The target is a single-stranded DNA-binding protein from Cryobacterium.

Target sequence: MIRPSHRRFSPIALHTQQSLSGFIASDPQQTVTENGDTRFYVRVGQPHFRHEYSGSFTALEPTFHDLVAYRATAERALARFAKGDSFVAEGYVRTFQVERDGEAIQRKEFVAKKIGHDLSRTNYQVDRTHRAGADIEVEHEAEAAHAGSRR

Starting minibinder sequence: GSEDDENSPEVRRTYERYKPLLREVAAIRAAGDFSEAAERRIQRLDSRQWRLYARYRGDNPFNRAVLKALDEKAAREEKKLWEKYGGVWYAL

This is the structural model for those sequences.
Amino acid sequence: MIRPSHRRFSPIALHTQQSLSGFIASDPQQTVTENGDTRFYVRVGQPHFRHEYSGSFTALEPTFHDLVAYRATAERALARFAKGDSFVAEGYVRTFQVERDGEAIQRKEFVAKKIGHDLSRTNYQVDRTHRAGADIEVEHEAEAAHAGSRR
Amino acid sequence: GSEDDENSPEVRRTYERYKPLLREVAAIRAAGDFSEAAERRIQRLDSRQWRLYARYRGDNPFNRAVLKALDEKAAREEKKLWEKYGGVWYAL
């Protein structure tokens, strides 16, 4: 067995997470988790394209999915996103089970650790003043808490 | 631009088509129906909602007023549905 710990210390390792982009397809909803954390919930539309042999792309029907965020990310998203907005999110797909009539059904949602307006599809100005609310708060607790606190 | 014309003929006509789609998605989720057939139905309902919305994507004052009014009406209805069904089915 390889000793993973000393093999994992690459001084220049690039770390990435999953991304999802698309548009906000429902009015954002605020909920509270069992642990009292703020939760942002929306349906999102994910565009799809088929690459044609000609080199062009054909747009397909969008698919629709659940997107959630928690705590400070949720509070900021509730204040800044509306139906129709284009977005880019960084996070992960969470898979979970729901029971219906005694049968377990697998569900998926995208958990956004970061979410922003899609620059290529949105005209906006950036406020570069450094206020107390401008600091980036680390959302590291969200990953550890999700398994135990989500419904 | 013109103020909140929620009752213009265009807004009323479009919202009459939009509202039932919102209500059906909420009802499917509230019933706890997560079957593959229900998921396909919800995908179609979501697509219809988006196509109604997308009619007004052209950047002009008329479209902006229609979208604003539709969004306000839809948001009120979504809030009512969320409260009616306890909101918990979206938390699953």

Every structure and binding outcome here is a computed prediction, with no affinity measurement behind it.

Trial 1. What happens if the binder takes p.Gln43Leu and p.Tyr90Arg? Its Gln43, in helix 3, touches target Thr63 and Phe64 and hydrogen-bonds to the latter's backbone. Its loop residue Tyr90 lies against target Tyr41, with a backbone hydrogen bond to target Arg39.

Prediction: The variant comes out behind the starting design, which remains the parent sequence. The model cannot place it confidently. Leucine has no side-chain hydrogen bond to offer, and arginine brings positive charge near target Arg39, so either edit could be responsible.

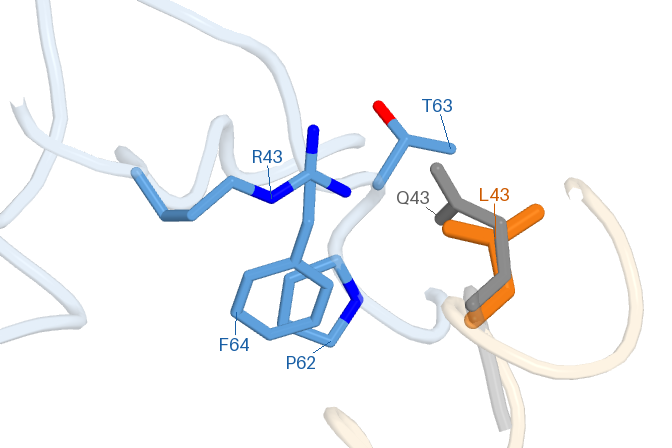
Binder p.Gln43Leu is overlaid on the parent pose near target Thr63 and Phe64, with the old side chain gray, the new one orange and target residues blue. Here and below, any dashes link polar atoms that lie close in one sampled model; the discussion ignores those that don't recur across predictions.

Trial 2. How does the binder respond to p.Glu39Ala with p.Glu78Ile? Its Glu39, in helix 3, forms a salt bridge with target Arg107. Its Glu78, in helix 4, pairs with target Lys83 and hydrogen-bonds to the backbone of target Asp27, despite their like charges.

Prediction: Predicted affinity decreases, and the edits are dropped. No reliable pose emerges, plausibly because neither nonpolar replacement can sustain a salt bridge.

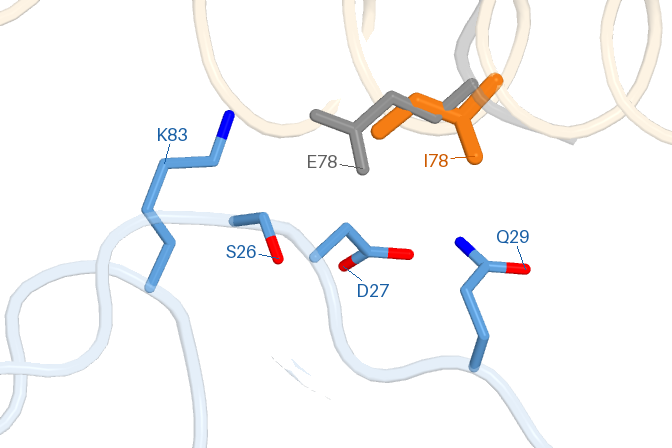
Binder p.Glu78Ile is overlaid on the parent pose beside target Asp27 and Lys83.

Trial 3. What does p.Asp46Glu do? The binder's Asp46, in helix 3, makes a salt bridge with target Arg43 and rests against target Phe64.

Prediction: This variant comes out ahead and becomes the parent sequence. Glu46 keeps the same partners, so the contacts alone do not explain the gain. Its extra methylene may let the carboxylate reach the arginine more comfortably.

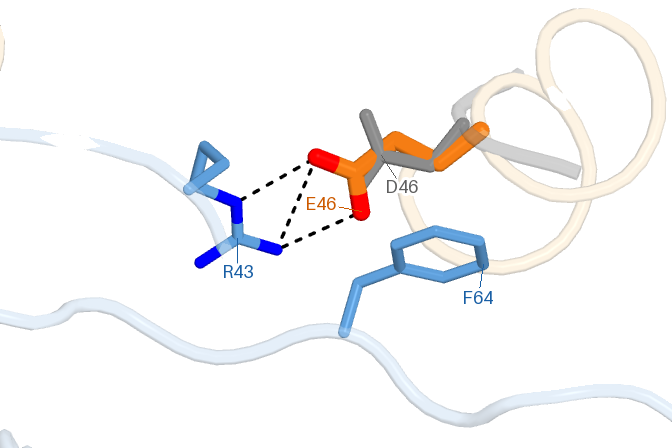
Binder p.Asp46Glu is shown with target Arg43 and Phe64.

Trial 4. What follows from p.Tyr18Lys, p.Glu46Ala and p.Arg51Ile together? Binder Tyr18, in helix 2, hydrogen-bonds to target Lys83. In helix 3, binder Glu46 meets target Arg43 and Phe64, while binder Arg51 forms a salt bridge with target Glu61.

Prediction: Predicted affinity decreases sharply, so the parent sequence stands. The binding pose is uncertain. Removing charge pairs and placing one lysine near another could each be costly, but their effects cannot be separated here.

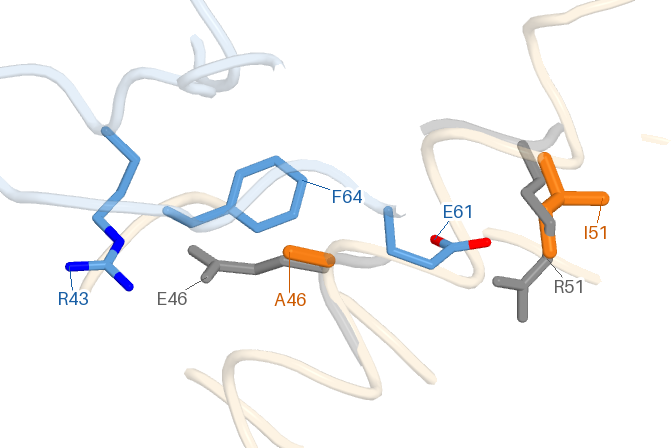
Binder p.Glu46Ala and p.Arg51Ile are overlaid on the parent pose near target Arg43, Glu61 and Phe64.

Trial 5. Where do p.Gln43Ala, p.Asp59Glu and p.Ala91Val leave the binder? Its Gln43 touches target Phe64 and bonds to that residue's backbone. Its loop residues Asp59 and Ala91 have no consistent target partner.

Prediction: They leave it far behind the parent sequence and are discarded. The model settles on no dependable arrangement. Losing the glutamine's hydrogen bond is the natural suspect, as in trial 1, though neither trial isolates it.

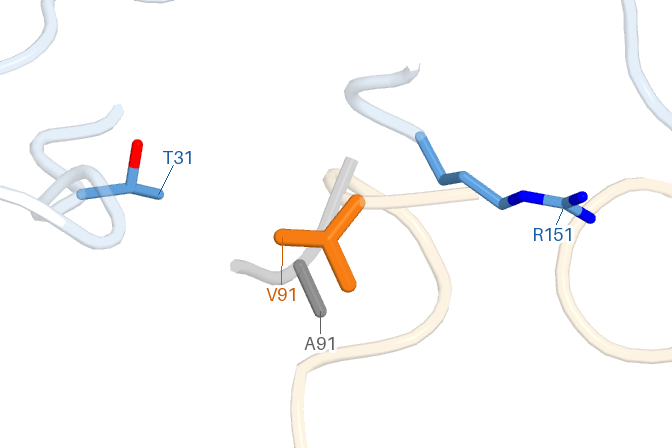
Binder p.Ala91Val is overlaid on the parent pose near target Thr31 and Arg151.

Trial 6. What comes of p.Gly32Trp with p.Ser47Ala? The binder's loop residue Gly32 hydrogen-bonds through its backbone to target Arg100, and its Ser47, in helix 3, hydrogen-bonds to target Glu61.

Prediction: Predicted affinity increases, and both edits enter the parent sequence. Trp32 keeps the backbone bond, lies against target Val98 and Arg100, and hydrogen-bonds to the backbone of target Glu99. Ala47 only grazes target Glu61 and Phe64. Elsewhere, binder Leu92 gains target Phe96, while binder Trp82 leaves target Tyr41. The indole may bury more surface and alanine may steady the helix, but neither can be credited alone.

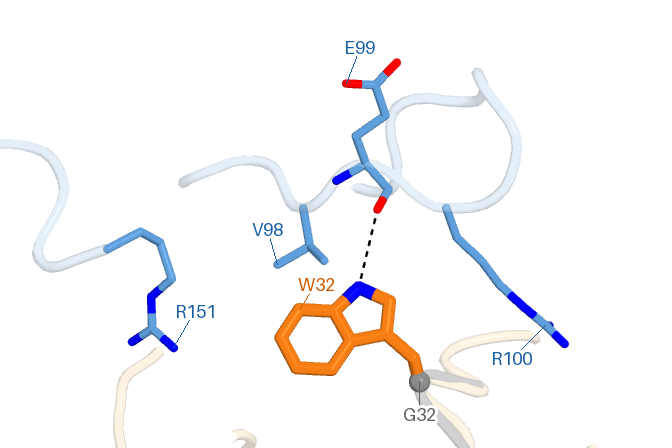
Binder p.Gly32Trp is shown with target Val98, Glu99 and Arg100.

Trial 7. What is the effect of p.Glu39Asn, at the binder position that forms a salt bridge with target Arg107?

Prediction: The variant falls well behind and is not kept. Asn39 still hydrogen-bonds to the arginine, but a shorter, neutral amide is probably a poor substitute for a carboxylate. Binder Arg29 picks up target Tyr41 and Asp66, while binder Trp32 loses its bond to target Glu99 and binder Leu92 leaves target Phe96.

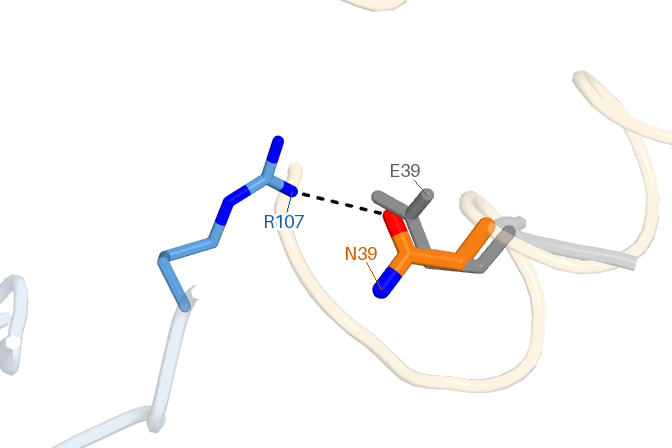
Binder p.Glu39Asn is shown with target Arg107.

Trial 8. How do p.Arg29Ile, p.Glu46Met and p.Ala91Ile play out? Binder Arg29, in helix 2, sits near the like charges of target Arg43 and Arg107. Binder Glu46 pairs with that same Arg43 and touches target Phe64, and binder Ala91 brushes target Arg39.

Prediction: There is a large decrease in predicted affinity, and the parent sequence is retained. Ile29 has no steady partner. Met46 nestles against target Ala25, Arg43 and Phe64, while Ile91 touches target Phe96 and makes a backbone bond to target Arg39. Added packing and less repulsion apparently fail to compensate, perhaps because the salt bridge at binder position 46 is gone.

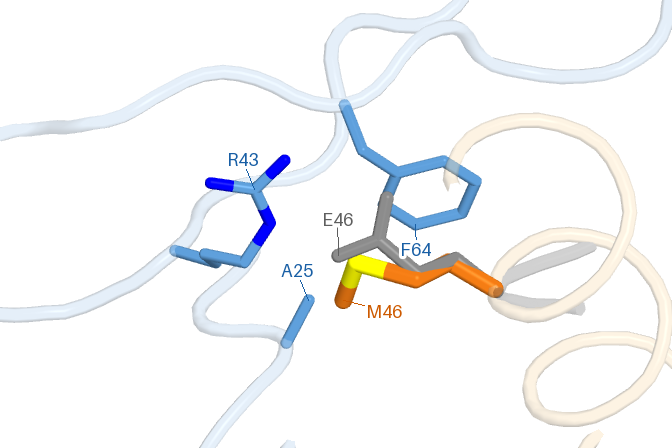
Binder p.Glu46Met is shown with target Ala25, Arg43 and Phe64.

Trial 9. What about p.Glu78Asn with p.Ala91Tyr? Binder Glu78 engages target Lys83 and the backbone of target Asp27, whereas binder Ala91 only skims target Arg39.

Prediction: The pair comes out far behind and is set aside. With no trustworthy pose, the cause is open: asparagine gives up charge and reach, and tyrosine may be too bulky for its place in the loop.

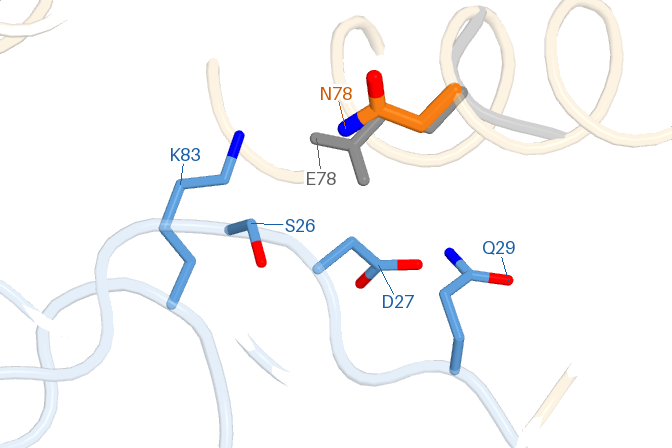
Binder p.Glu78Asn is overlaid on the parent pose near target Asp27 and Lys83.

Trial 10. How does the binder fare with p.Glu46Asp and p.Val88Ala? Its Glu46 contacts target Arg43 and Phe64, and its loop residue Val88 makes no lasting target contact.

Prediction: Predicted affinity decreases steeply, and neither edit is kept. The complex has no confident geometry. The shorter acid may reach its partner poorly, or the valine may have been supporting the binder's own loop.

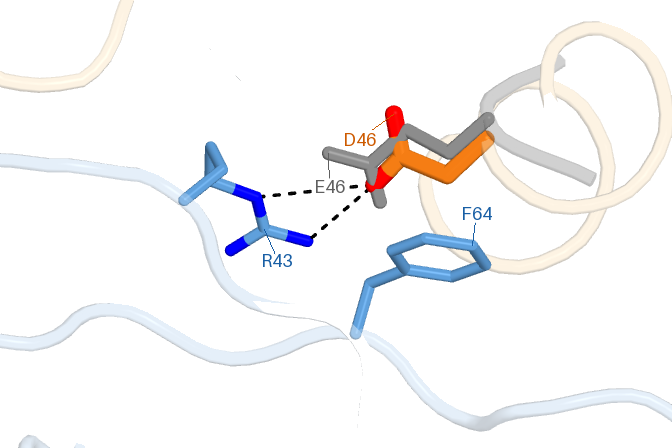
Binder p.Glu46Asp is shown with target Arg43 and Phe64.

Trial 11. What does p.Ser8Leu bring, at a binder loop position with no steady target contact?

Prediction: The variant comes out about level, and the parent sequence is unchanged. Leu8 finds no regular partner either, which probably explains the indifference.

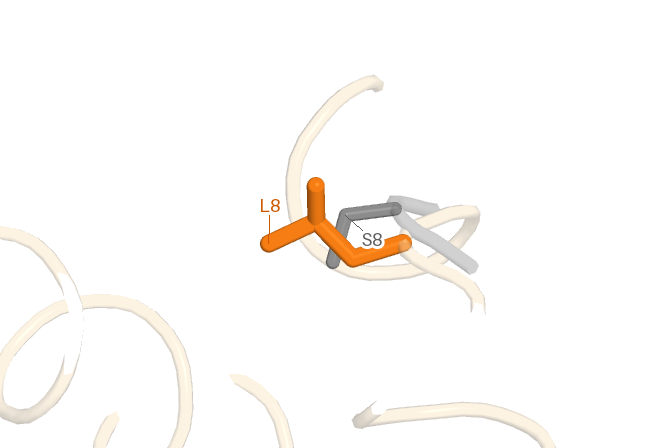
Binder p.Ser8Leu is shown, with no target residue close enough to draw.

Trial 12. What results from p.Glu39Lys and p.Leu92Phe? Binder Glu39 pairs with target Arg107, and the binder's terminal Leu92 lies against target Phe96 and Val98.

Prediction: A large decrease in predicted affinity rules the pair out. Lys39 merely grazes target Gln106, and Phe92 retains only target Val98. Binder Asp33 loses its salt bridge to target Arg100, and binder Trp32 its bond to target Glu99. Reversing the charge opposite Arg107 is a likely cause, consistent with trial 7, although the phenylalanine may contribute.

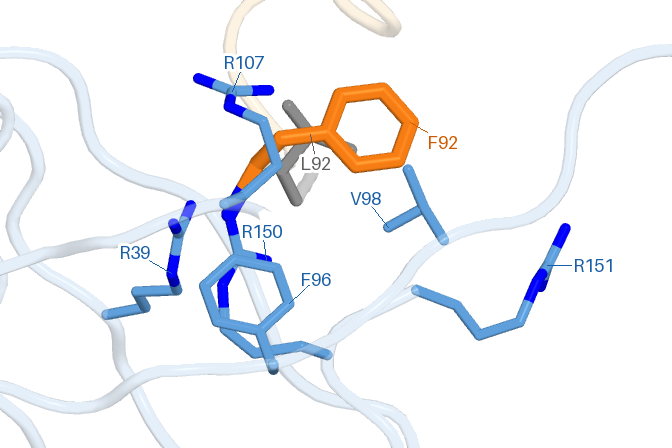
Binder p.Leu92Phe is shown with target Phe96, Val98 and Arg107.

Trial 13. What does p.Glu46Asp do by itself, where the binder's glutamate meets target Arg43 and Phe64?

Prediction: It comes out far behind, so Glu46 stays. No convincing pose is found, and this edit alone could account for trial 10. Aspartate does form the salt bridge in the starting design, so it can reach, but glutamate's length seems to suit the site better, especially with Trp32 and Ala47 in the binder.

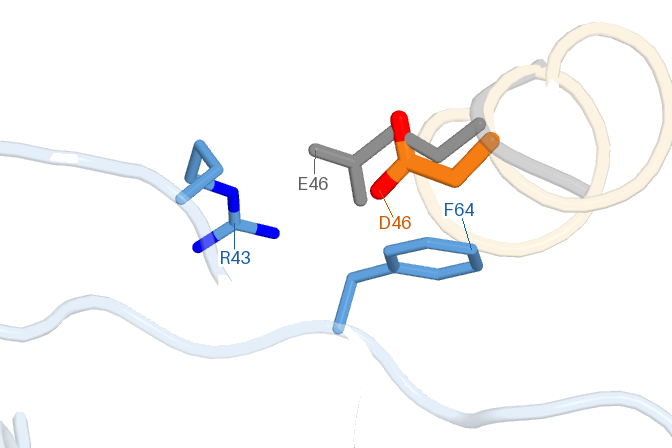
Binder p.Glu46Asp is overlaid on the parent pose beside target Arg43 and Phe64.

Trial 14. And p.Ile42Asp? The binder's Ile42, in helix 3, makes only glancing contact with target Arg43.

Prediction: Predicted affinity decreases greatly, and the edit is rejected. An acid near an arginine sounds attractive, yet the model cannot dock this variant with confidence. Isoleucine may support the binder's own packing, and aspartate tends to destabilize helices.

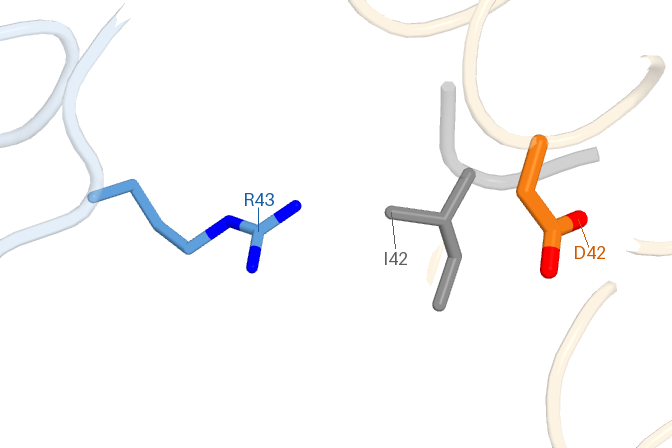
Binder p.Ile42Asp is shown with target Arg43.

Trial 15. What do p.Ser8Leu, p.Lys19Leu and p.Arg55Lys do in combination? Binder Lys19 is in helix 2, binder Ser8 and Arg55 are in loops, and none touches the target consistently.

Prediction: The combination comes out ahead and becomes the parent sequence. The new side chains also lack steady target contacts. Target Lys83 now meets binder Asp71 and Ala74 and loses binder Tyr53, suggesting an indirect shift in how the helices sit. Since p.Ser8Leu alone changes little, the gain probably needs at least one of the other edits.

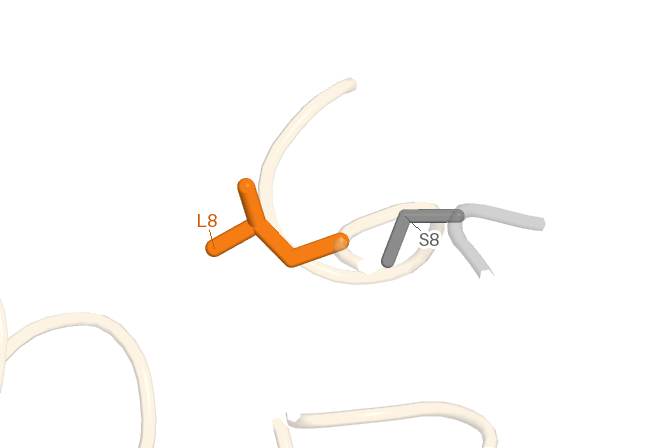
Binder p.Ser8Leu is shown, with no target residue within drawing range.

Trial 16. What happens with p.Tyr18Phe, p.Phe34Asn and p.Glu39Met? Binder Tyr18 hydrogen-bonds to target Lys83, the binder's loop residue Phe34 rests on target Val98, Ile105 and Arg107, and binder Glu39 pairs with that arginine.

Prediction: This variant trails the parent sequence by a wide margin and is dropped. Its placement is unresolved. Each edit removes something plausibly useful: a hydroxyl, an aromatic ring over a hydrophobic patch, and a negative charge.

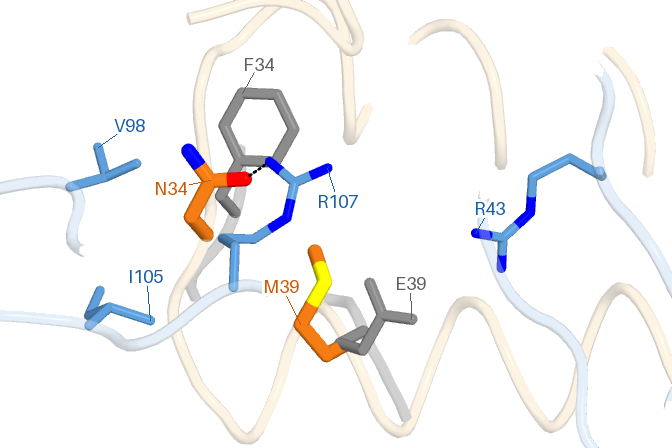
Binder p.Phe34Asn and p.Glu39Met are shown with target Val98, Ile105 and Arg107.

Trial 17. How do p.Ile42Lys, p.Tyr90Pro and p.Ala91Asp fare? Binder Ile42 brushes target Arg43. Binder Tyr90 lies on target Tyr41 and bonds through its backbone to target Arg39, which binder Ala91 lightly touches.

Prediction: Predicted affinity decreases markedly, leaving the parent sequence in place. Lys42 puts positive charge beside target Arg43, Pro90 and Asp91 hold no steady contacts, and binder Leu92 loses target Val98. Proline lacks both an aromatic ring and a backbone NH, which may help loosen the tail, while repulsion could add to the cost.

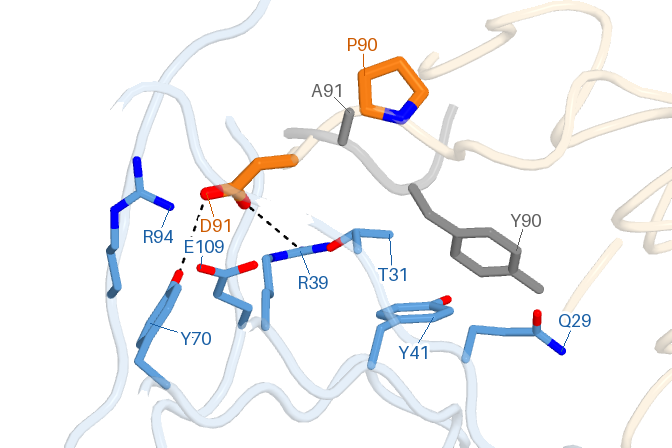
Binder p.Tyr90Pro and p.Ala91Asp are shown with target Thr31, Arg39 and Tyr41.

Trial 18. What is the outcome of p.Arg29Phe, p.Arg51His and p.Glu78Asp? Binder Arg29 lies near target Arg43 and Arg107, and binder Arg51 pairs with target Glu61. Binder Glu78 touches target Ser26, bonds to the backbone of target Asp27 and pairs with target Lys83.

Prediction: The variant ends up far behind and is not adopted. Phe29 leans on target Arg43, and His51 hydrogen-bonds to target Glu61 without a salt bridge. Asp78 stays beside the like charge of target Asp27 but loses the backbone bond and target Lys83, which binder Asp71 also leaves. The lost charge pairs probably outweigh any relief at binder position 29.

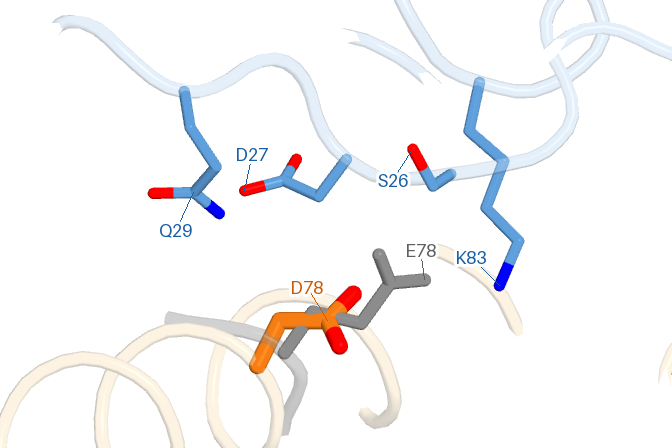
Binder p.Glu78Asp is shown with target Ser26, Asp27 and Lys83.

The best design overall is the parent sequence from trial 15, carrying p.Ser8Leu, p.Lys19Leu, p.Gly32Trp, p.Asp46Glu, p.Ser47Ala and p.Arg55Lys. It comes out far ahead of the start in the prediction, with a confidently modelled interface.

Final sequence: GSEDDENLPEVRRTYERYLPLLREVAAIRAAWDFSEAAERRIQRLEARQWRLYAKYRGDNPFNRAVLKALDEKAAREEKKLWEKYGGVWYAL

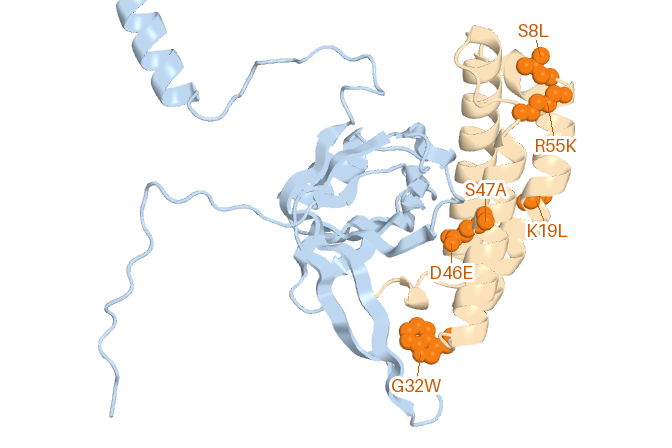
The final complex shows the target in pale blue and the binder in pale orange, with side chains that differ from the start as orange spheres.

What, then, does this target want? The predictions most clearly favor glutamate at binder positions 39 and 46, facing target Arg107 and Arg43, since single edits show that charge and length matter. With evidence only from combined edits, they also favor binder Glu78 at target Lys83 and Asp27, binder Arg51 opposite target Glu61, and binder Gln43 at the backbone of target Phe64. Binder Tyr18, Asp33 and Lys79 add polar links to target Lys83, Arg100 and Asp27, respectively.

Large side chains supply the modelled packing: binder Phe34 on target Val98 and Ile105, binder Trp50 on target Phe23 and Pro62, binder Trp82 on target Gln29 and Thr31, binder Tyr90 on target Tyr41, and binder Leu92 on target Phe96 and Val98. Binder Trp32 and Ala47 are favored as a pair, although the tryptophan is not among the final model's steady contacts.

The predictions argue against shortening, neutralizing or reversing the key glutamates, trading salt bridges for hydrophobic contact, and putting charge at binder position 42, whose isoleucine seems to matter despite its slight contact with the target.